# Substitutions in a nanobody against a DUF2442 domain-containing protein

The target is a DUF2442 domain-containing protein from Candidatus Aeolococcus gillhamiae.

Target sequence: MWGYRMVDMEHVQVTAVHVLGHLRVRLMFSDGLIRDLDLGPLLDAAPAFARHRRDPTFFSRVRCQDGTIAWPDNTSLDSFVLHGGADPAAAPPPRLIGEHRPPVEVTG

Starting nanobody sequence: QVQLVESGGGLVQPGGSLRLSCAASGFTFSSSDMSWVRQAPGEGFEWVSSISSDGDTYDGDSAKGRFTTSRDDAKNTLYLQMSNLQPEDTGVYYCATFIYDGKRLLGFSWGQGTQVTVSS

Folding the sequences together gives this model.
Amino acid sequence: MWGYRMVDMEHVQVTAVHVLGHLRVRLMFSDGLIRDLDLGPLLDAAPAFARHRRDPTFFSRVRCQDGTIAWPDNTSLDSFVLHGGADPAAAPPPRLIGEHRPPVEVTG
Amino acid sequence: QVQLVESGGGLVQPGGSLRLSCAASGFTFSSSDMSWVRQAPGEGFEWVSSISSDGDTYDGDSAKGRFTTSRDDAKNTLYLQMSNLQPEDTGVYYCATFIYDGKRLLGFSWGQGTQVTVSS
Repeated sequence: MWGYRMVDMEHVQVTAVHVLGHLRVRLMFSDGLIRDLDLGPLLDAAPAFARHRRDPTFFSRVRCQDGTIAWPDNTSLDSFVLHGGADPAAAPPPRLIGEHRPPVEVTG
Repeated sequence: QVQLVESGGGLVQPGGSLRLSCAASGFTFSSSDMSWVRQAPGEGFEWVSSISSDGDTYDGDSAKGRFTTSRDDAKNTLYLQMSNLQPEDTGVYYCATFIYDGKRLLGFSWGQGTQVTVSS
């Protein structure tokens, strides 16, 4: 039942992507979350992304597009899957390497 | 509504074989990529294998050389032929489909699973 995962997707966007290594990215989200992800577990299962797994040069051409990340062949991953708001039982998630949410500074 | 119903699981001795089936409805099966995943008790999900709509197969490490994924588009059915089963293959096996909007992967749908138990 995919509807349960779509409730809040329109409020979360990827605002930056940095390649850390093959299948590894740092993502910045519109809500301030920063996540370092290993996309291997997610992409291993998906036949449409076989080139991305096999070709590090192609993988490294990922960019922000339409609120998420996309490759030159217009394949993309939904930002909600990348943000970690999806039901953990619904899909193999990306493997989380690290996560940071910048603090709100209160200066007196 | 996407519906996926796995069957064919059971108890088998080490070295034995099973064929799992997945009956699919509520979507255009012949244009969909499909996958098998499994979950052992107390563990996370493990990808087993995938098959594209064109019939190309992609195998995880646990499946290579032992399991064969196939599809019958006329019957809307996905199959997993498992051979040389070992106790570490014990778990619930799920059939899954990939949900796309164009080329954007939105997520997955999968069924309730079928139990495979490999025990002497």

All structures and binding effects here are computed, and only experiments could confirm them.

## 1. D33P

The first candidate puts proline in place of binder D33 (numbered sequentially along the chain), a CDR1 residue resting against P47 in a target loop. The predicted complex is much looser than that of the starting design, our first incumbent. No reliable pose emerges, possibly because proline restricts the CDR1 backbone and removes its amide hydrogen.

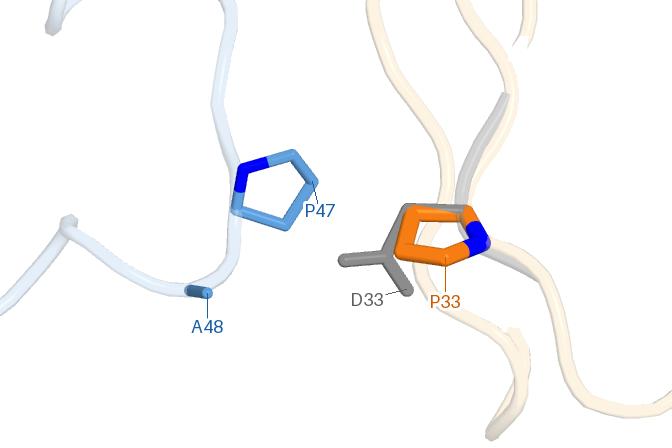
D33P overlaid on the earlier pose, with the old side chain gray, the new one orange, and target P47 and A48 blue. In every panel, a dashed line is a polar contact in that particular model; the text goes by what most predictions agree on, which may be fewer bonds.

## 2. D33I and S52T

Here D33 becomes isoleucine, and CDR2 residue S52, which only grazes target P47, becomes threonine. According to the model, the pair sharply decreases binding. The binder cannot be placed with confidence. These β-branched side chains may crowd P47, though their effects cannot be separated.

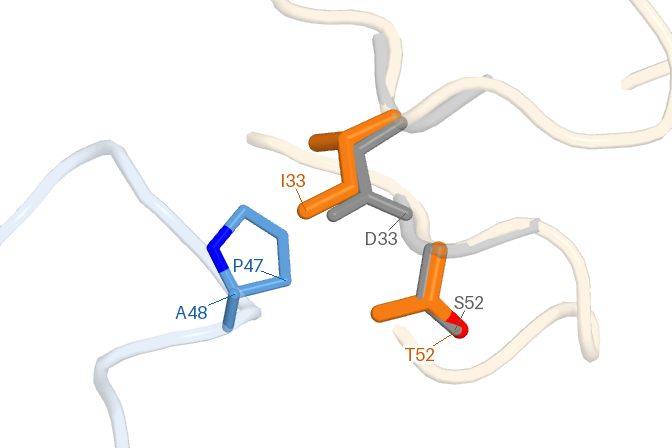
D33I and S52T overlaid on the earlier pose, beside target P47 and A48.

## 3. R104L

R104, in CDR3, lies against target S76 and D78, and this candidate makes it leucine. The prediction classes the substitution as affinity-reducing. Leucine keeps those neighbors and adds target L77, but the pose moves. Arginine's positive charge probably suits the acidic D78 better than a hydrocarbon does.

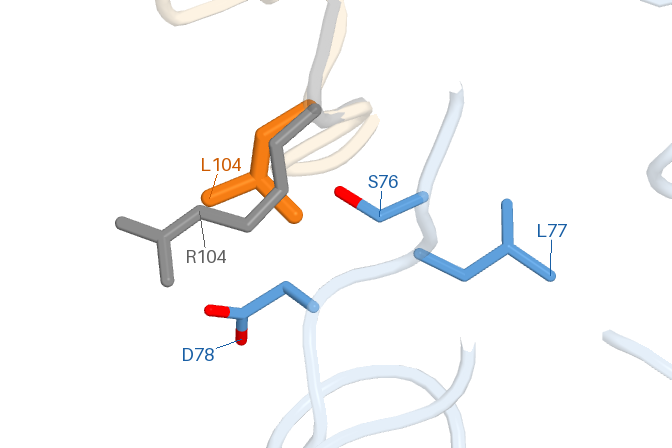
R104L with target S76, L77 and D78.

## 4. G107N

G107N adds a side chain at a CDR3 position with no persistent target contact. With this substitution, the complex is expected to form less readily. The asparagine brushes target V81, while binder F108 picks up target V81 and P93. These gains do not explain the loss; perhaps the loop needs glycine's small size or backbone freedom.

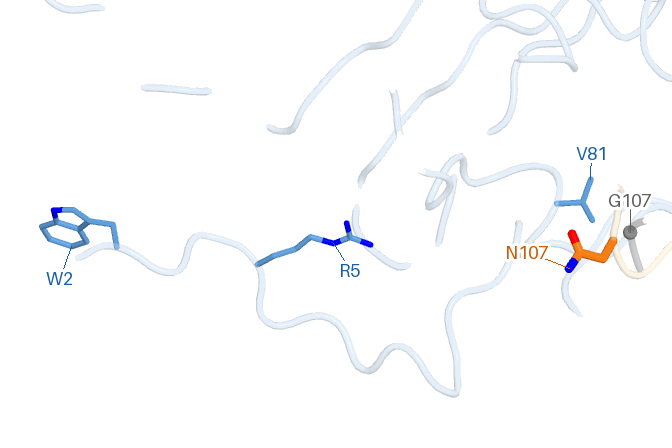
G107N with target W2, R5 and V81.

## 5. D33N and L106F

D33N removes the charge beside target P47, while L106F enlarges a CDR3 residue that leans on target D78. This variant seems, in the model, to bind far less strongly than the incumbent. It has no dependable pose, and either the lost carboxylate or the added ring could be responsible.

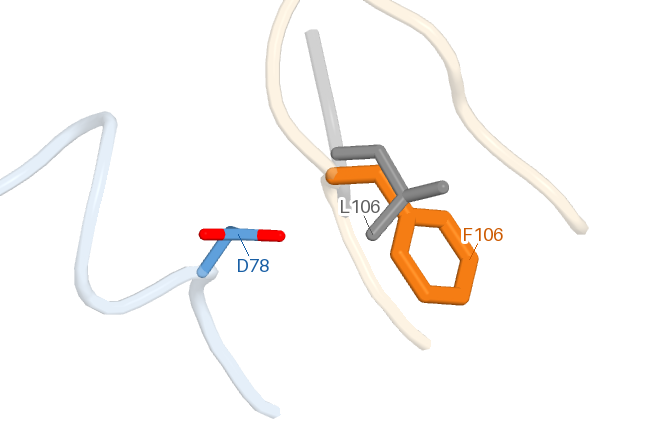
L106F beside target D78.

## 6. G107M

Binder G107, which has no steady partner on the target, now becomes methionine. Upon this substitution, the modelled complex forms much less readily. No convincing pose remains. Since asparagine also hurts, I suspect this position has little room or needs a conformation that favors glycine.

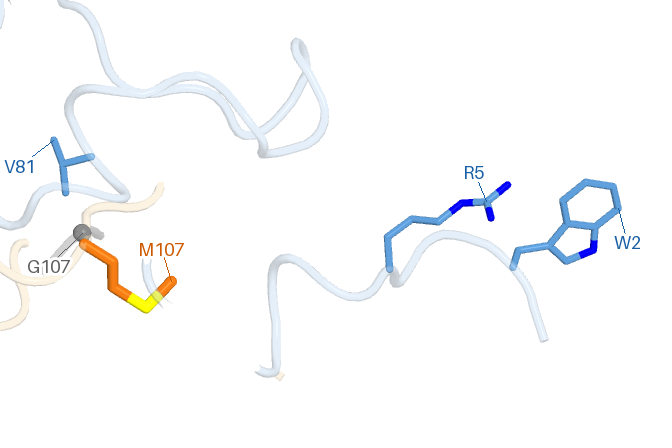
G107M with target W2, R5 and V81.

## 7. S50D

S50D changes a CDR2 serine that hydrogen-bonds to the backbone of target A45 and touches P47. The resulting complex is predicted to be far looser than the incumbent's. Its geometry is uncertain, but a charged aspartate cannot donate a hydrogen bond as serine does, and would probably be costly to bury against this nonpolar loop.

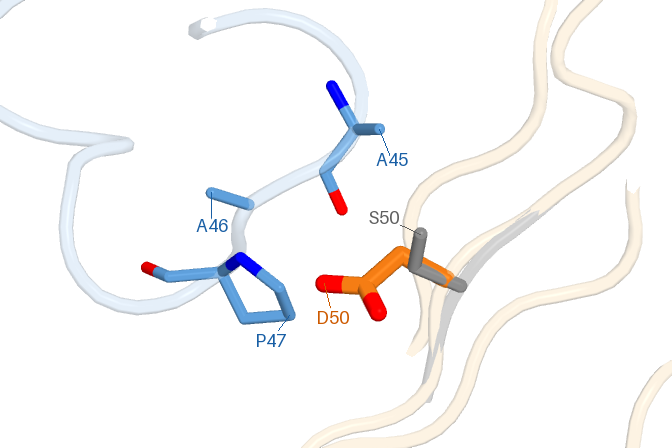
S50D overlaid on the earlier pose, with target A45, A46 and P47.

## 8. L106M

Binder L106, against target D78, becomes methionine. According to the model, this increases binding, and the candidate becomes the incumbent. Methionine keeps the D78 contact. Elsewhere, binder F45 reaches target A91 and binder R104 gains a hydrogen bond to target S76, while binder W110 loses target P92. A flexible, unbranched side chain may let its neighbors settle better.

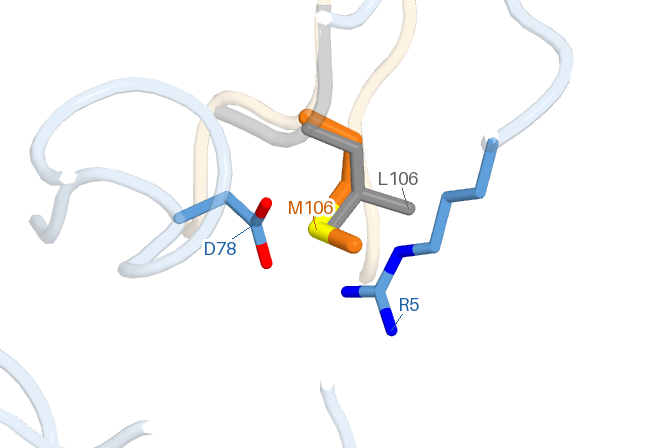
L106M with target R5 and D78.

## 9. L105P and F108W

On the L106M background, this candidate adds L105P and F108W in CDR3. L105 nestles against target L42, F49 and L77 and pairs its backbone with S76 and D78; F108 touches target L42, A90, A91 and P92. The pair is classed as strongly affinity-reducing in the prediction, and no trustworthy pose results. Proline could disrupt the backbone pairing and tryptophan could be too large, but neither is tested alone.

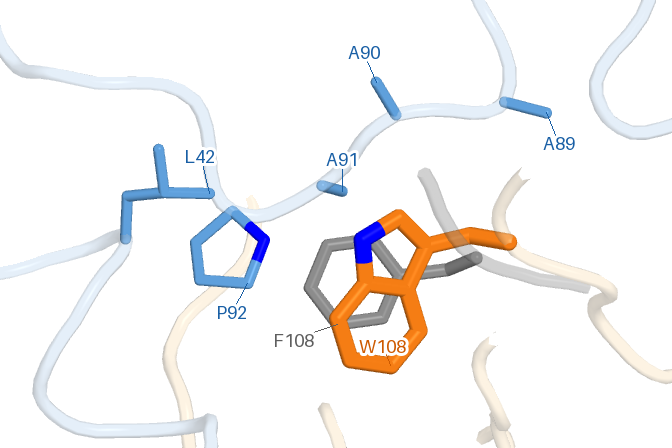
F108W overlaid on the earlier pose, with target L42 and A89 through P92.

## 10. R104I and L105I

Isoleucine replaces both R104, hydrogen-bonded to target S76, and L105, seated on target L42, F49 and L77. If the binder takes both substitutions, its complex is expected to form far less readily. The model settles on no clear arrangement. Lost polar contact and a poorer fit to the hydrophobic patch are both plausible causes.

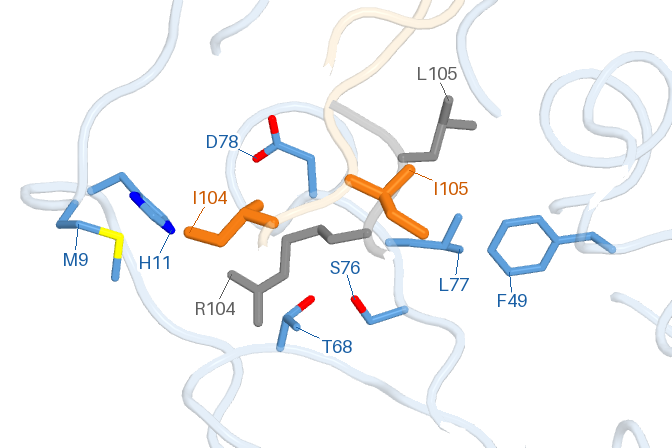
R104I and L105I with target residues including F49, S76, L77 and D78.

## 11. F108Y

F108Y adds a hydroxyl to the binder ring that lies against target L42 and A90 through P92. The modelled variant appears to bind more strongly than the incumbent, so F108Y is carried forward with L106M.

The tyrosine hydrogen-bonds to the backbone of target L42 and touches A45 and A91. Binder W47, R104 and W110 gain contacts with target R53, L77 and P92, respectively, while binder F45 leaves A91. The likely benefit is a polar anchor added to a ring that still covers nonpolar surface.

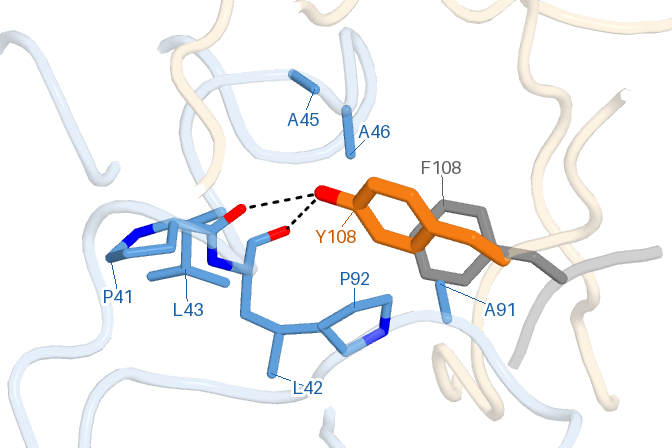
F108Y with target residues including L42, A45, A91 and P92.

## 12. Y58L

Y58, a CDR2 residue lying over target P47 and A50, becomes leucine. Upon this change, the complex is predicted to form much less readily. Leucine holds no lasting contact and the binder shifts, with D33 and F98 losing target P47 and W47 losing target R53. The broad ring probably helps hold this target loop in place.

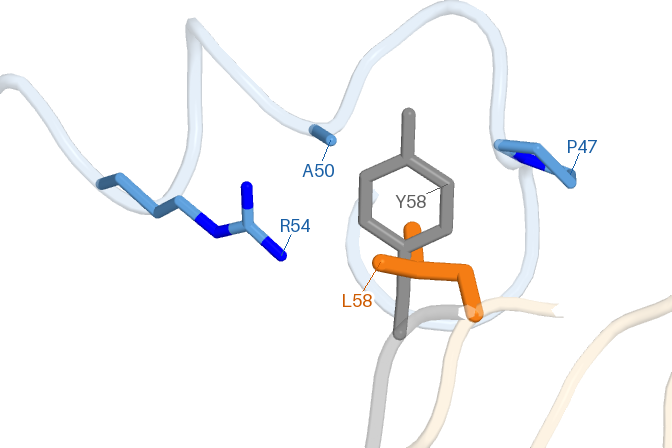
Y58L with target P47, A50 and R54.

## 13. S35Y

S35Y puts a large ring at a CDR1 position that only skims target A45. The computed complex is much looser than the incumbent's. There is no reliable pose to inspect, but tyrosine probably takes up space that the target loop needs.

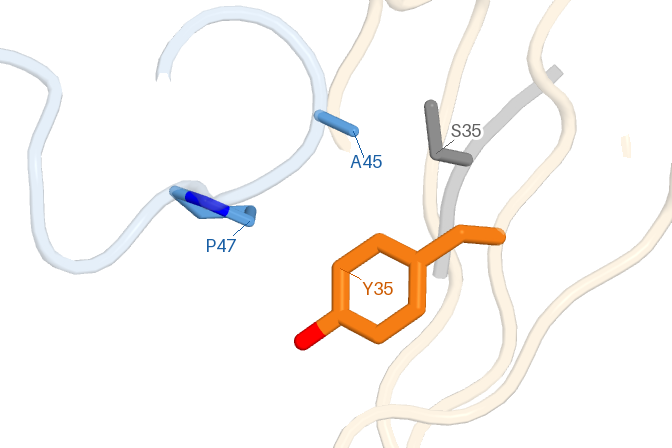
S35Y with target A45 and P47.

## 14. M106Y

Binder M106, still against target D78, becomes tyrosine. According to the model, binding falls steeply. The D78 contact survives, binder S35 gains a hydrogen bond to the target's A45 backbone, and binder F45 and F98 reach target A91 and L42, respectively. However, binder W47, Y58 and F98 lose their respective partners R53, A50 and P47. Accommodating the rigid ring may disturb packing well beyond its own site.

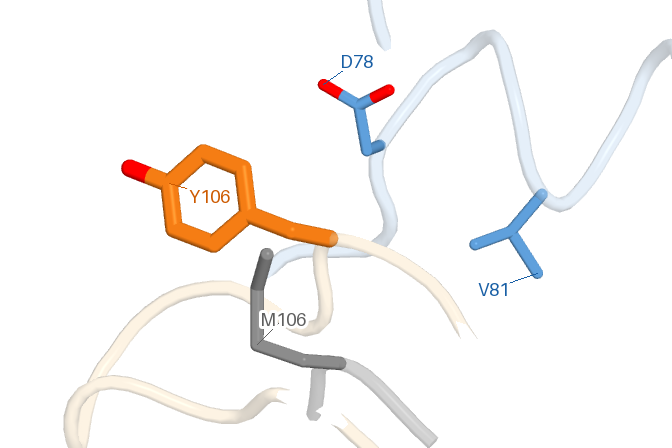
M106Y with target D78 and V81.

## 15. R104K and Y108L

Lysine replaces R104, which hydrogen-bonds to target S76, and leucine replaces Y108, which hydrogen-bonds to the target's L42 backbone. The pair is predicted to be affinity-reducing. Both bonds disappear: lysine still lies along target S76 through D78, but leucine only grazes A90 and A91. Binder W47 also loses target R53. Either substitution could account for the decline.

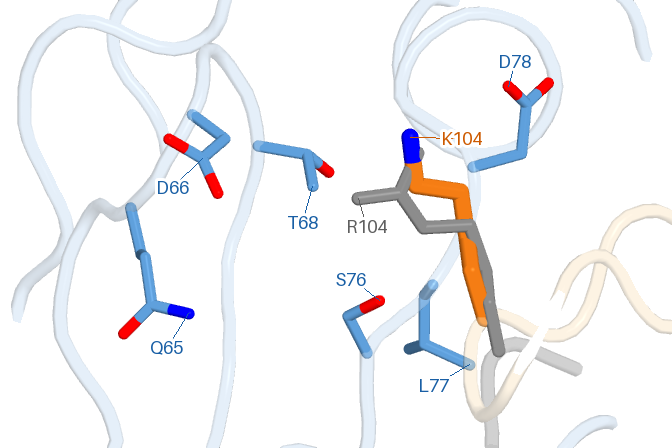
R104K with target residues including D66, S76, L77 and D78.

## 16. I99D and D101Q

I99D and D101Q alter CDR3 residues that make no sustained contact with the target. With both in place, the complex is expected to form more readily, and this candidate becomes the incumbent. Neither new residue engages the target steadily, so their contacts do not explain the gain. Moving the negative charge might favor the loop's bound shape, but the credit belongs to the pair.

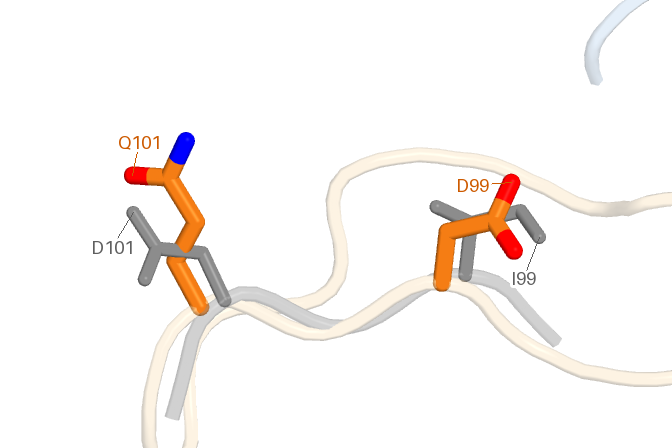
I99D and D101Q, with no target residue near enough to draw.

## 17. R104Y and Y108L

This candidate combines R104Y with Y108L. In the incumbent, R104 hydrogen-bonds to target S76 and the D66 backbone, while Y108 bonds to the target backbone at L42 and A90. The variant seems to bind far less strongly in the prediction, and no secure pose is found. Tyrosine may replace arginine less well than lysine does, although the background has also changed since candidate 15.

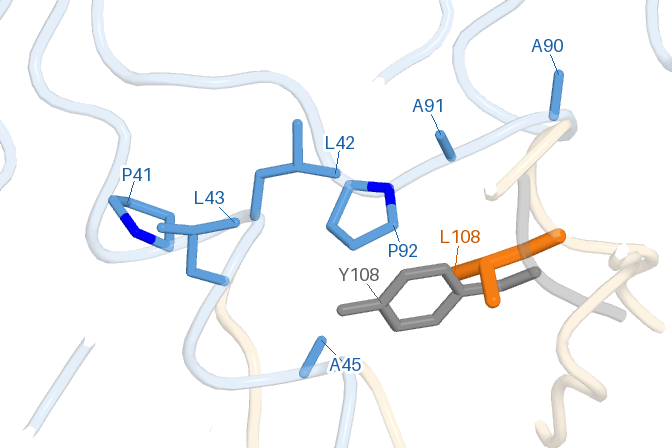
Y108L with target residues including L42, A45, A90, A91 and P92.

## The resulting design and what the target favors

The best design is candidate 16, carrying I99D, D101Q, L106M and F108Y. It is predicted to bind far better than the starting nanobody, with a confidently modelled interface.

Final sequence: QVQLVESGGGLVQPGGSLRLSCAASGFTFSSSDMSWVRQAPGEGFEWVSSISSDGDTYDGDSAKGRFTTSRDDAKNTLYLQMSNLQPEDTGVYYCATFDYQGKRLMGYSWGQGTQVTVSS

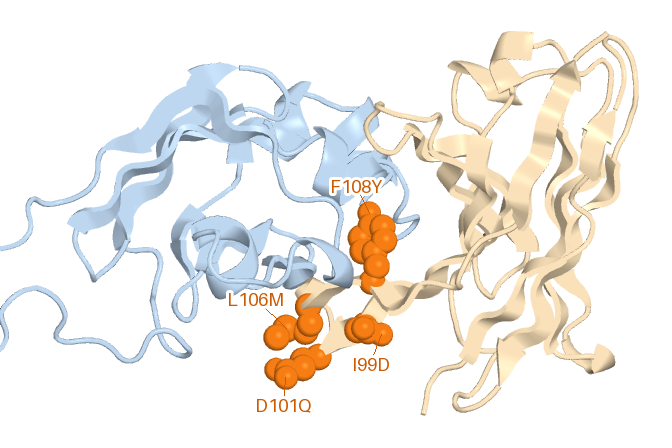
The final complex, with the target pale blue, the binder pale orange and the substituted side chains as orange spheres.

The predictions favor a CDR3 that runs along the target from D73 to D78, pairing backbones through K103 and L105. Leucine at 105 covers the target's L42, F49 and L77 patch, arginine at 104 supplies charge and hydrogen bonds, and methionine at 106 does better than leucine or tyrosine. Tyrosine at 108 combines packing with a bond to the target's L42 backbone, while framework W110 holds target A89 and P92. Binder D99 and Q101 are favored together, apparently indirectly.

Around the target's A45 to P47 loop, the models favor aromatic binder residues W47, Y58 and F98, with small serines at 35 and 50. D33 is worth keeping, since every candidate that changes it fares badly, though only proline is tested alone. The predictions argue against bulk at binder position 35, aspartate at 50, leucine at 58 or 104, tyrosine at 106, and replacing the glycine at 107.